Swapping residues in a minibinder against a YlbF family regulator

The target is a YlbF family regulator from Eubacteriales.

Target sequence: MDRIIEKNLEALVYAVKNSQEYAEYQRIRELVHADPEKEKAIHEFRRRNFELHMRRDVDLFTETDRLEREFAPLRAEPYVNEYLAAELAVCRMVQHINYRLMEEIEFDLGFE

Starting binder: MFSRASTLFIGTLILRAARSSEEAAIRAFERLTEGYSPEEREELKFQMFNRYQRENPEDFEILRRVFIATQ

Co-folded model of the target and the binder:
């Protein structure tokens, strides 16, 4: 690895770890993690939602609505919506970095 | 099981391949998960799904179709 490339990667990682998005995610994650039943319920909803969307034999519109209504009480609990939003914000930041690298570095990936 | 960054990077590659065709996106997923157990592939799909569901609806639907096609 070129020493200049490594230095800039270290700076980028430092910037990500010191961002507002990362700090908010870590703060909220700690709060959700302190309540294992809440964390388990979020994971269970995500699992059920994923499994529902992988099915071919259901009215996805109707079944998604029913599942979201079942999840609504959990969303009303403290920190749940903030956790989901904070996680998404970090994901968007990392995804933006990935998109910039892929678009700015002209490299054939061989899948297209 | 999979890091968040790794999941998002794989998703980026699949969506980029999908700009050419759905078949290219399927090939990308299969090549990027070569050597994964069936359970590891399903867990990766689960993690990608959760991270992309709130993204652009078009991107999400592309990933969903790829995941179903690679059952």
């Amino acid at each position: 690895m070129d020493r200049i490339i490594e230095k800039n990667l270290e700076a980028l990682v430092y910037a990500v770890k010191n961002s507002q998005e990362y700090a908010e995610y870590q703060r909220i994650r700690e709060l959700v993690h302190a309540d294992p039943e809440k964390e388990k319920a979020i994971h269970e909803f995500r699992r059920r939602n994923f499994e529902l969307h992988m099915r071919r034999d259901v009215d996805l519109f109707t079944e998604t609505d029913r599942l979201e209504r079942e999840f609504a009480p959990l969303r009303a609990e403290p920190y749940v919506n903030e956790y989901l939003a904070a996680e998404l914000a970090v994901c968007r930041m990392v995804q933006h970095i990935n998109y910039r690298l892929m678009e700015e570095i002209e490299f054939d990936l061989g899948f297209e | 099981m999979f890091s968040r960054a790794s999941t998002l990077f794989i998703g980026t590659l699949i969506l980029r391949a999908a700009r050419s065709s759905e078949e290219a996106a399927i090939r990308a997923f299969e090549r990027l998960t070569e050597g994964y157990s069936p359970e590891e592939r399903e867990e990766l799909k689960f993690q990608m799904f959760n991270r992309y569901q709130r993204e652009n609806p078009e991107d999400f639907e592309i990933l969903r179709r790829v995941f179903i096609a690679t059952q």

All structures and binding effects here are computed rather than measured, and they may be mistaken.

Q: The first trial makes Leu13→Tyr in the binder's first helix. What happens?

A: Predicted binding is unchanged, so the starting design remains the incumbent, the best so far. Leucine packs against target Met102 and Leu109. Tyrosine keeps both, reaches Phe107, and hydrogen-bonds to Asp108, Glu112 and the Leu109 backbone. Losses elsewhere, including binder Arg4's hydrogen bond to target Tyr25, may offset these gains.

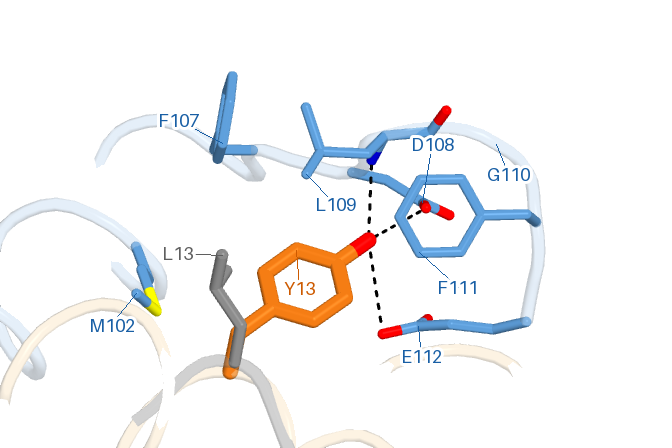
Leu13→Tyr near target Met102 and Phe107 through Glu112, with the old side chain gray, the new one orange and target residues blue. Throughout, dashed lines are the polar contacts of just the one model drawn; the description keeps to bonds found in a majority of the models.

Q: What does Arg64→Ser/Ala69→Trp do in the fourth helix?

A: The predicted effect is negative, and the incumbent stays. Arg64 lies against target His53 and hydrogen-bonds to its backbone, whereas the short serine holds no steady contact. Ala69 only grazes target Arg56, and tryptophan finds no lasting partner. Losing the arginine is a plausible cause, but the swaps are not tested separately.

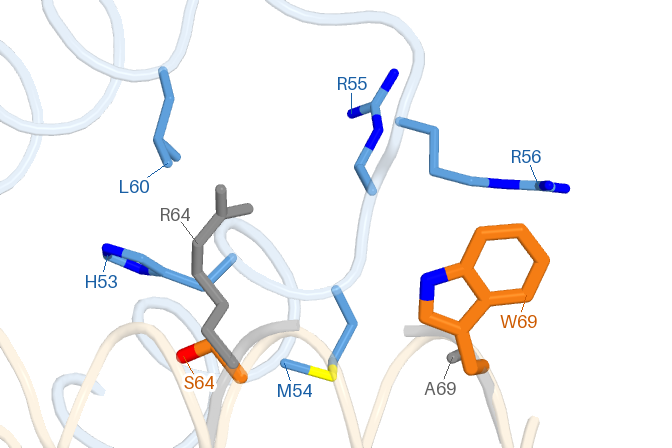
Arg64→Ser/Ala69→Trp beside target His53, Met54 and Arg56.

Q: How does Leu15→Thr, in the first helix, fare?

A: It is predicted to be neutral and is not kept. Leucine merely brushes target Gln95 and Tyr99, while threonine hydrogen-bonds to Tyr99. A bond at the rim may be worth little because water can satisfy the same groups.

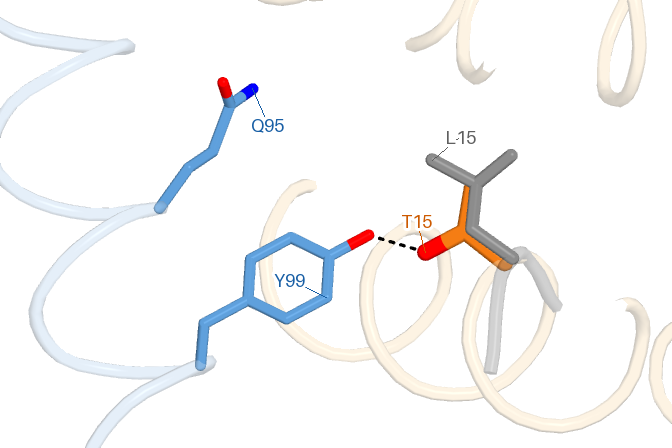
Leu15→Thr next to target Gln95 and Tyr99.

Q: What follows from Asp59→Asn in the fourth helix?

A: The design is more likely to bind, by the model, and becomes the incumbent. Both residues hardly touch target Tyr99, so direct contacts do not explain the gain. Nearby, binder Arg54 gains a backbone hydrogen bond to target Arg92, while binder Glu55 loses its salt bridge to that arginine. Removing the charge may let this loop settle differently.

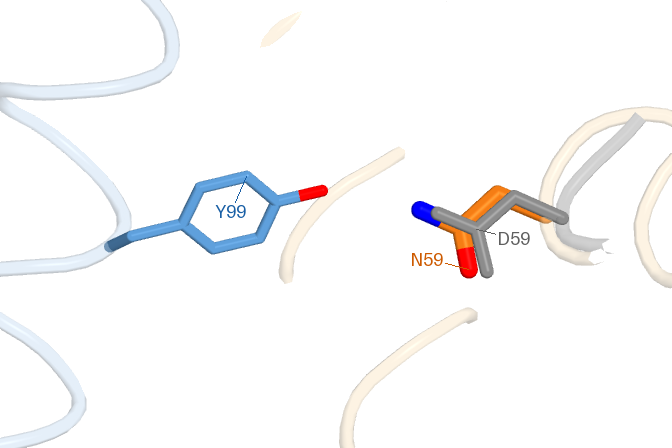
Asp59→Asn near target Tyr99.

Q: With Asn59 in place, what does Thr12→Arg do in the first helix?

A: Predicted binding is unchanged, and threonine stays. It already rests on target Asn98 and Tyr99. The longer arginine also reaches Met102, but its charge finds no partner, which may limit its value.

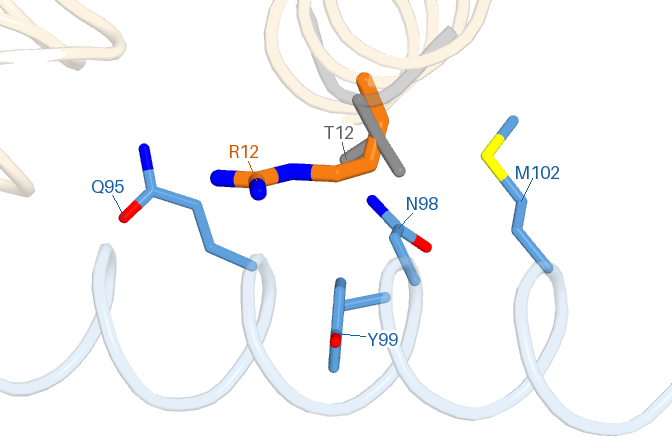
Thr12→Arg with target Gln95, Asn98, Tyr99 and Met102.

Q: What is the effect of Lys45→Val in the third helix?

A: This swap is predicted to be deleterious and is dropped. Both side chains pack against target Phe50, but hydrogen bonds vanish elsewhere, from binder Arg4 to target Tyr25 and from binder Gln71 to the target Met54 backbone. Valine is short, branched and less suited to helices, so it may shift how the binder sits.

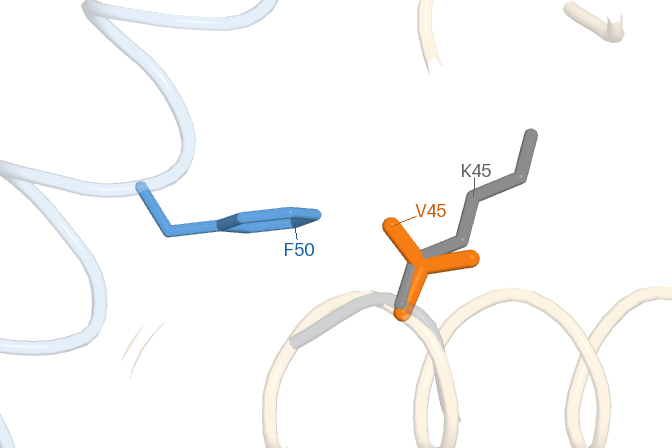
Lys45→Val against target Phe50.

Q: How does Arg27→Lys, in the second helix, compare?

A: The predicted effect is neutral, leaving the incumbent in place. Arginine hydrogen-bonds to the backbone of target Phe111, which lysine scarcely reaches. That bond seems dispensable, though a salt bridge gained between binder Arg16 and target Glu112 could compensate.

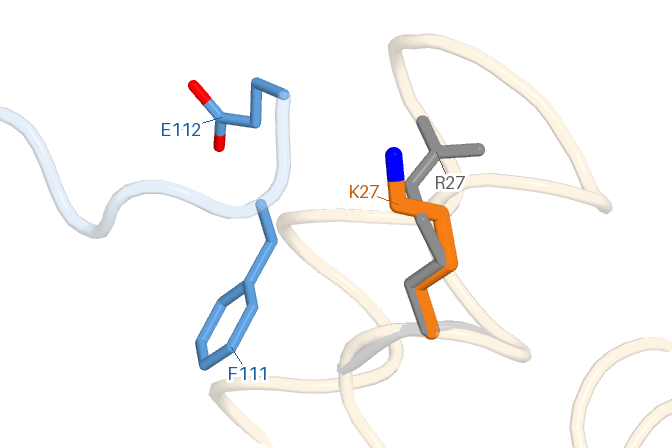
Arg27→Lys near target Phe111 and Glu112.

Q: Back in the first helix, what about Leu13→Thr?

A: The design is no more or less likely to bind, by the model, so leucine stays. Threonine gives up target Met102 and Leu109 and touches Phe111 instead. Since tyrosine also makes no difference, the target's tail may be flexible enough to accommodate varied side chains.

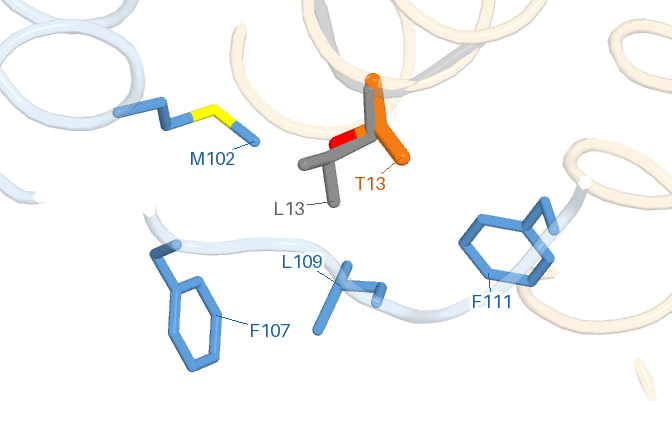
Leu13→Thr among target Met102, Phe107, Leu109 and Phe111.

Q: What does Glu55→Met do in the loop after the third helix?

A: Predicted binding is improved, making this the new incumbent. Glu55, already without its salt bridge, makes only glancing contact with target Arg92 and Gln95. Methionine packs against both and against Cys91. A flexible, nonpolar chain probably suits this patch because it can cover the cysteine and the hydrocarbon stems of the polar residues.

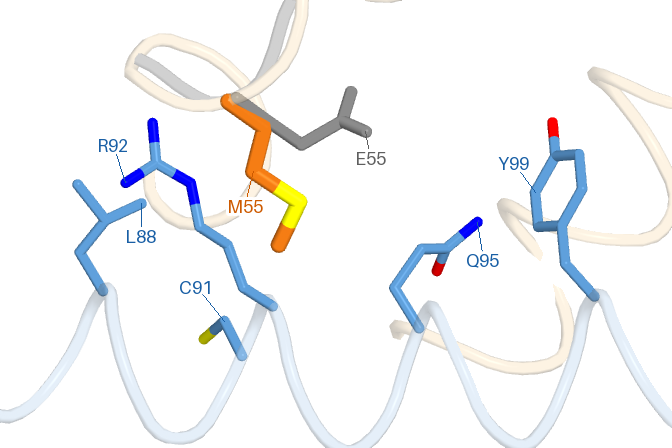
Glu55→Met beside target Leu88, Cys91, Arg92 and Gln95.

Q: On the design carrying Asn59 and Met55, how does Asn50→Phe fare in the third helix?

A: It is predicted to be neutral and is set aside. Either residue leans on target Arg46. An aromatic ring can stack with arginine, but here it brings no new partner.

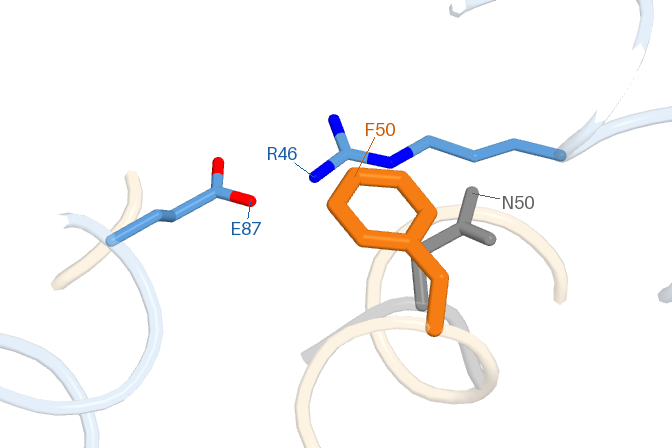
Asn50→Phe near target Arg46 and Glu87.

Q: What comes of Phe9→Val in the first helix?

A: Predicted binding is unchanged, and so is the incumbent. Both residues only skim target Asn98, so there is apparently little to lose by removing the ring.

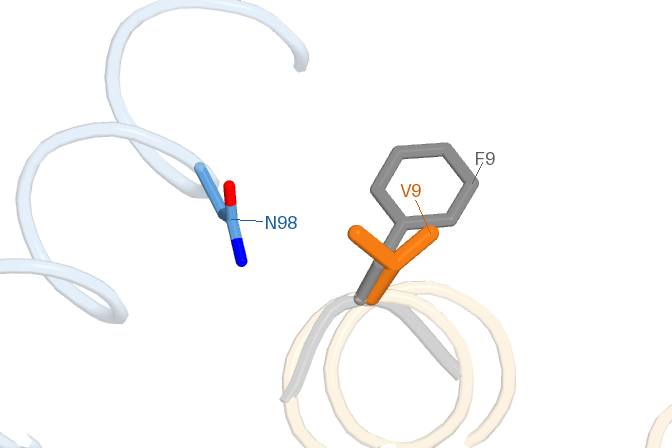
Phe9→Val near target Asn98.

Q: And Arg16→Val, further along that helix?

A: The predicted effect is neutral, and arginine is retained. It packs on target Met102 and hydrogen-bonds to the Phe107 backbone, while valine just grazes Met102. The contacts do not explain why this loss is tolerated.

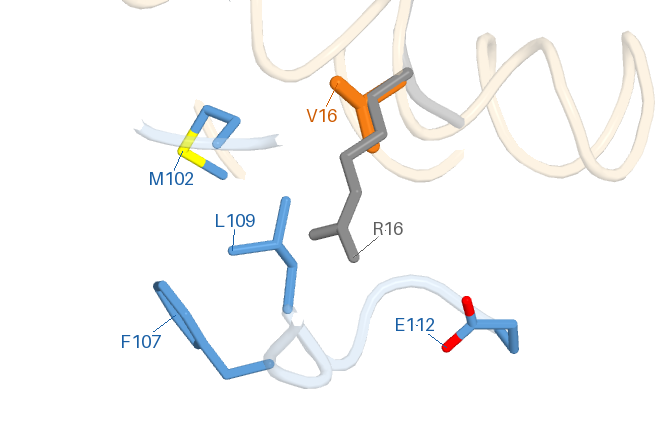
Arg16→Val with target Met102, Phe107, Leu109 and Glu112.

Q: What does Phe49→Tyr/Asn50→Tyr do in the third helix?

A: The design is less likely to bind, by the model, and the pair is discarded. Binder Phe49 nestles among target Asn49, Phe50, His53 and Met54, and tyrosine loses the Asn49 contact. Binder position 50 still rests on target Arg46. Because phenylalanine is tolerated at 50, a poorly accommodated hydroxyl at 49 is the likelier cause, though neither tyrosine is tested alone.

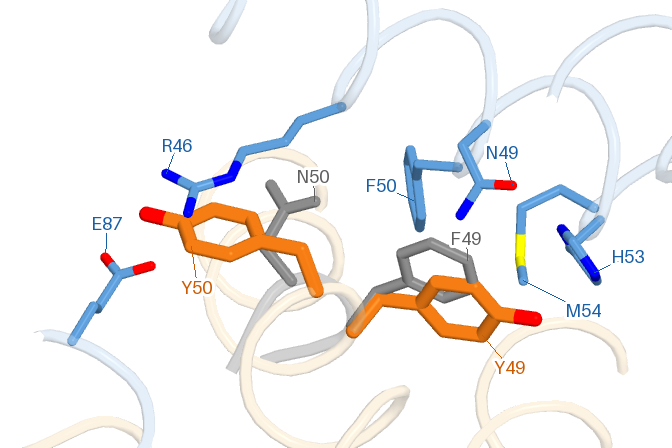
Phe49→Tyr/Asn50→Tyr facing target Arg46, Asn49, Phe50, His53 and Met54.

Q: How does Ile68→Gln, in the fourth helix, turn out?

A: Predicted binding is reduced, so isoleucine stays. It packs against target Met54 and Arg56. Glutamine keeps the Met54 contact and the backbone hydrogen bond to Arg56 but no longer packs on Arg56, and binder Arg64 loses its bond to target His53. A nonpolar side chain seems to seat this helix better.

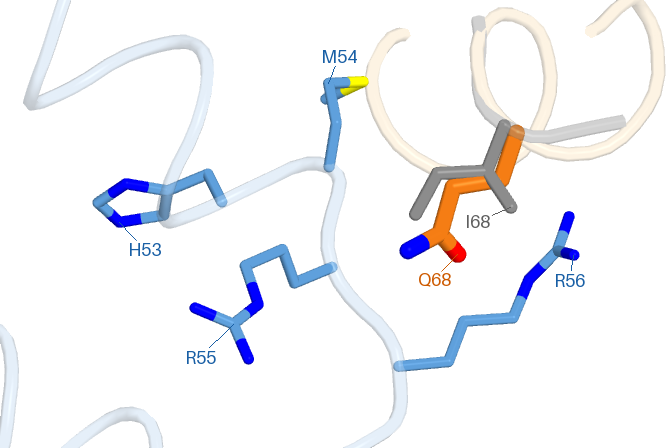
Ile68→Gln beside target His53, Met54 and Arg56.

Q: What is the result of Arg4→Ile/Ser20→Lys, at opposite ends of the first helix?

A: The predicted effect is positive, and both swaps enter the incumbent. Arg4 hydrogen-bonds to target Tyr25, whereas isoleucine packs against Tyr25, Val90 and Cys91, a largely nonpolar patch. Lys20 touches target Glu112 as serine does, and binder Phe60 slips off target His53. The new packing is an appealing explanation, but either swap could contribute.

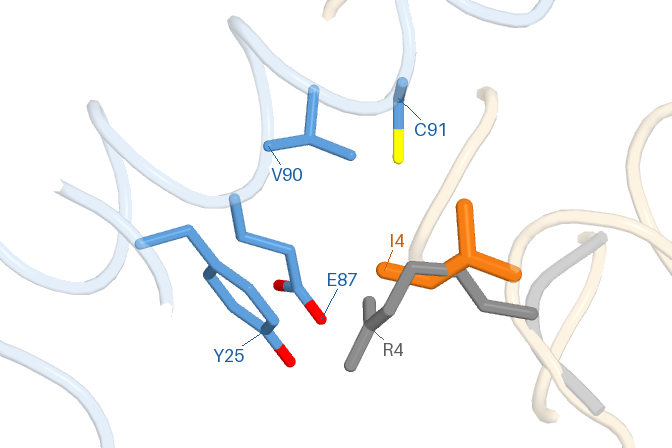
Arg4→Ile among target Tyr25, Glu87, Val90 and Cys91.

Q: On that design, what does Arg51→Lys/Arg54→Gln do in the third helix and the following loop?

A: The pair is predicted to be neutral and is not adopted. Lysine keeps Arg51's contact with target Cys91. Glutamine preserves Arg54's packing on target Leu88 and backbone bond to Arg92, while removing a positive charge near target Arg75. Any relief from repulsion may be small, or offset by binder Ile4 losing contact with Cys91.

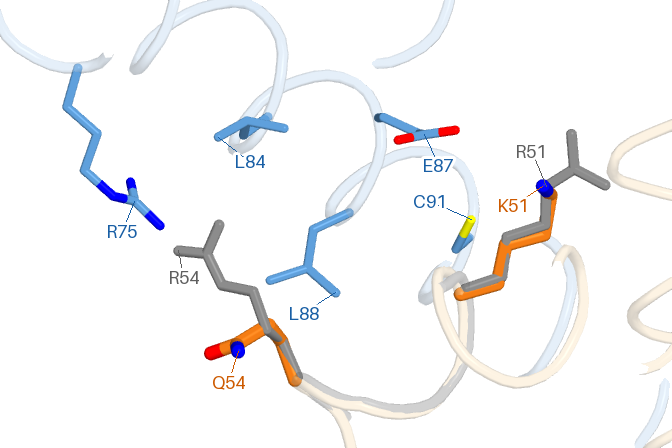
Arg51→Lys/Arg54→Gln near target Arg75, Leu88 and Cys91.

The best design overall carries Arg4→Ile/Ser20→Lys/Glu55→Met/Asp59→Asn. By the model, it is far more likely to bind than the start, and its interface is predicted with confidence.

Final binder: MFSIASTLFIGTLILRAARKSEEAAIRAFERLTEGYSPEEREELKFQMFNRYQRMNPENFEILRRVFIATQ

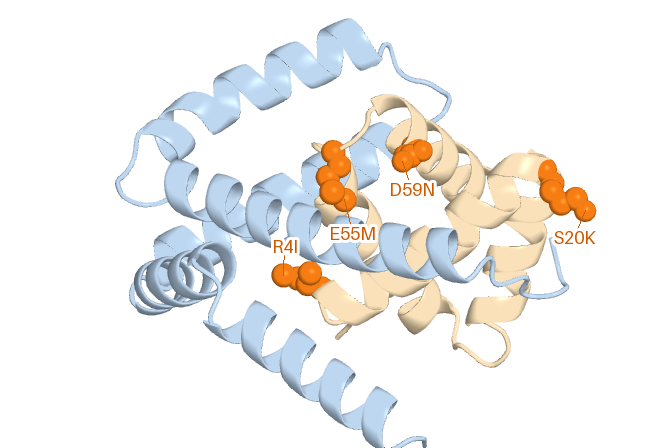
The whole final complex, with the target pale blue, the binder pale orange and side chains that differ from the start as orange spheres.

The predictions favor nonpolar cover around target Cys91, supplied by binder Met55 and Leu8 and probably helped by Ile4, which also reaches target Tyr25 and Val90. They favor neutral asparagine over aspartate at binder position 59.

On the target surface running from His43 to Arg56, they favor keeping the binder's aromatic Phe49, long Lys45, nonpolar Ile68 and probably Arg64, with its backbone hydrogen bond. Binder Phe46 also packs extensively there but is untested. The swaps to avoid are valine at 45, glutamine at 68, tyrosines at both 49 and 50, and serine at 64 combined with tryptophan at 69.

Binder positions 9, 12, 13, 15, 16 and 27, which face target Gln95 through Glu112, tolerate the swaps tried, and extra hydrogen bonds there bring no predicted gain.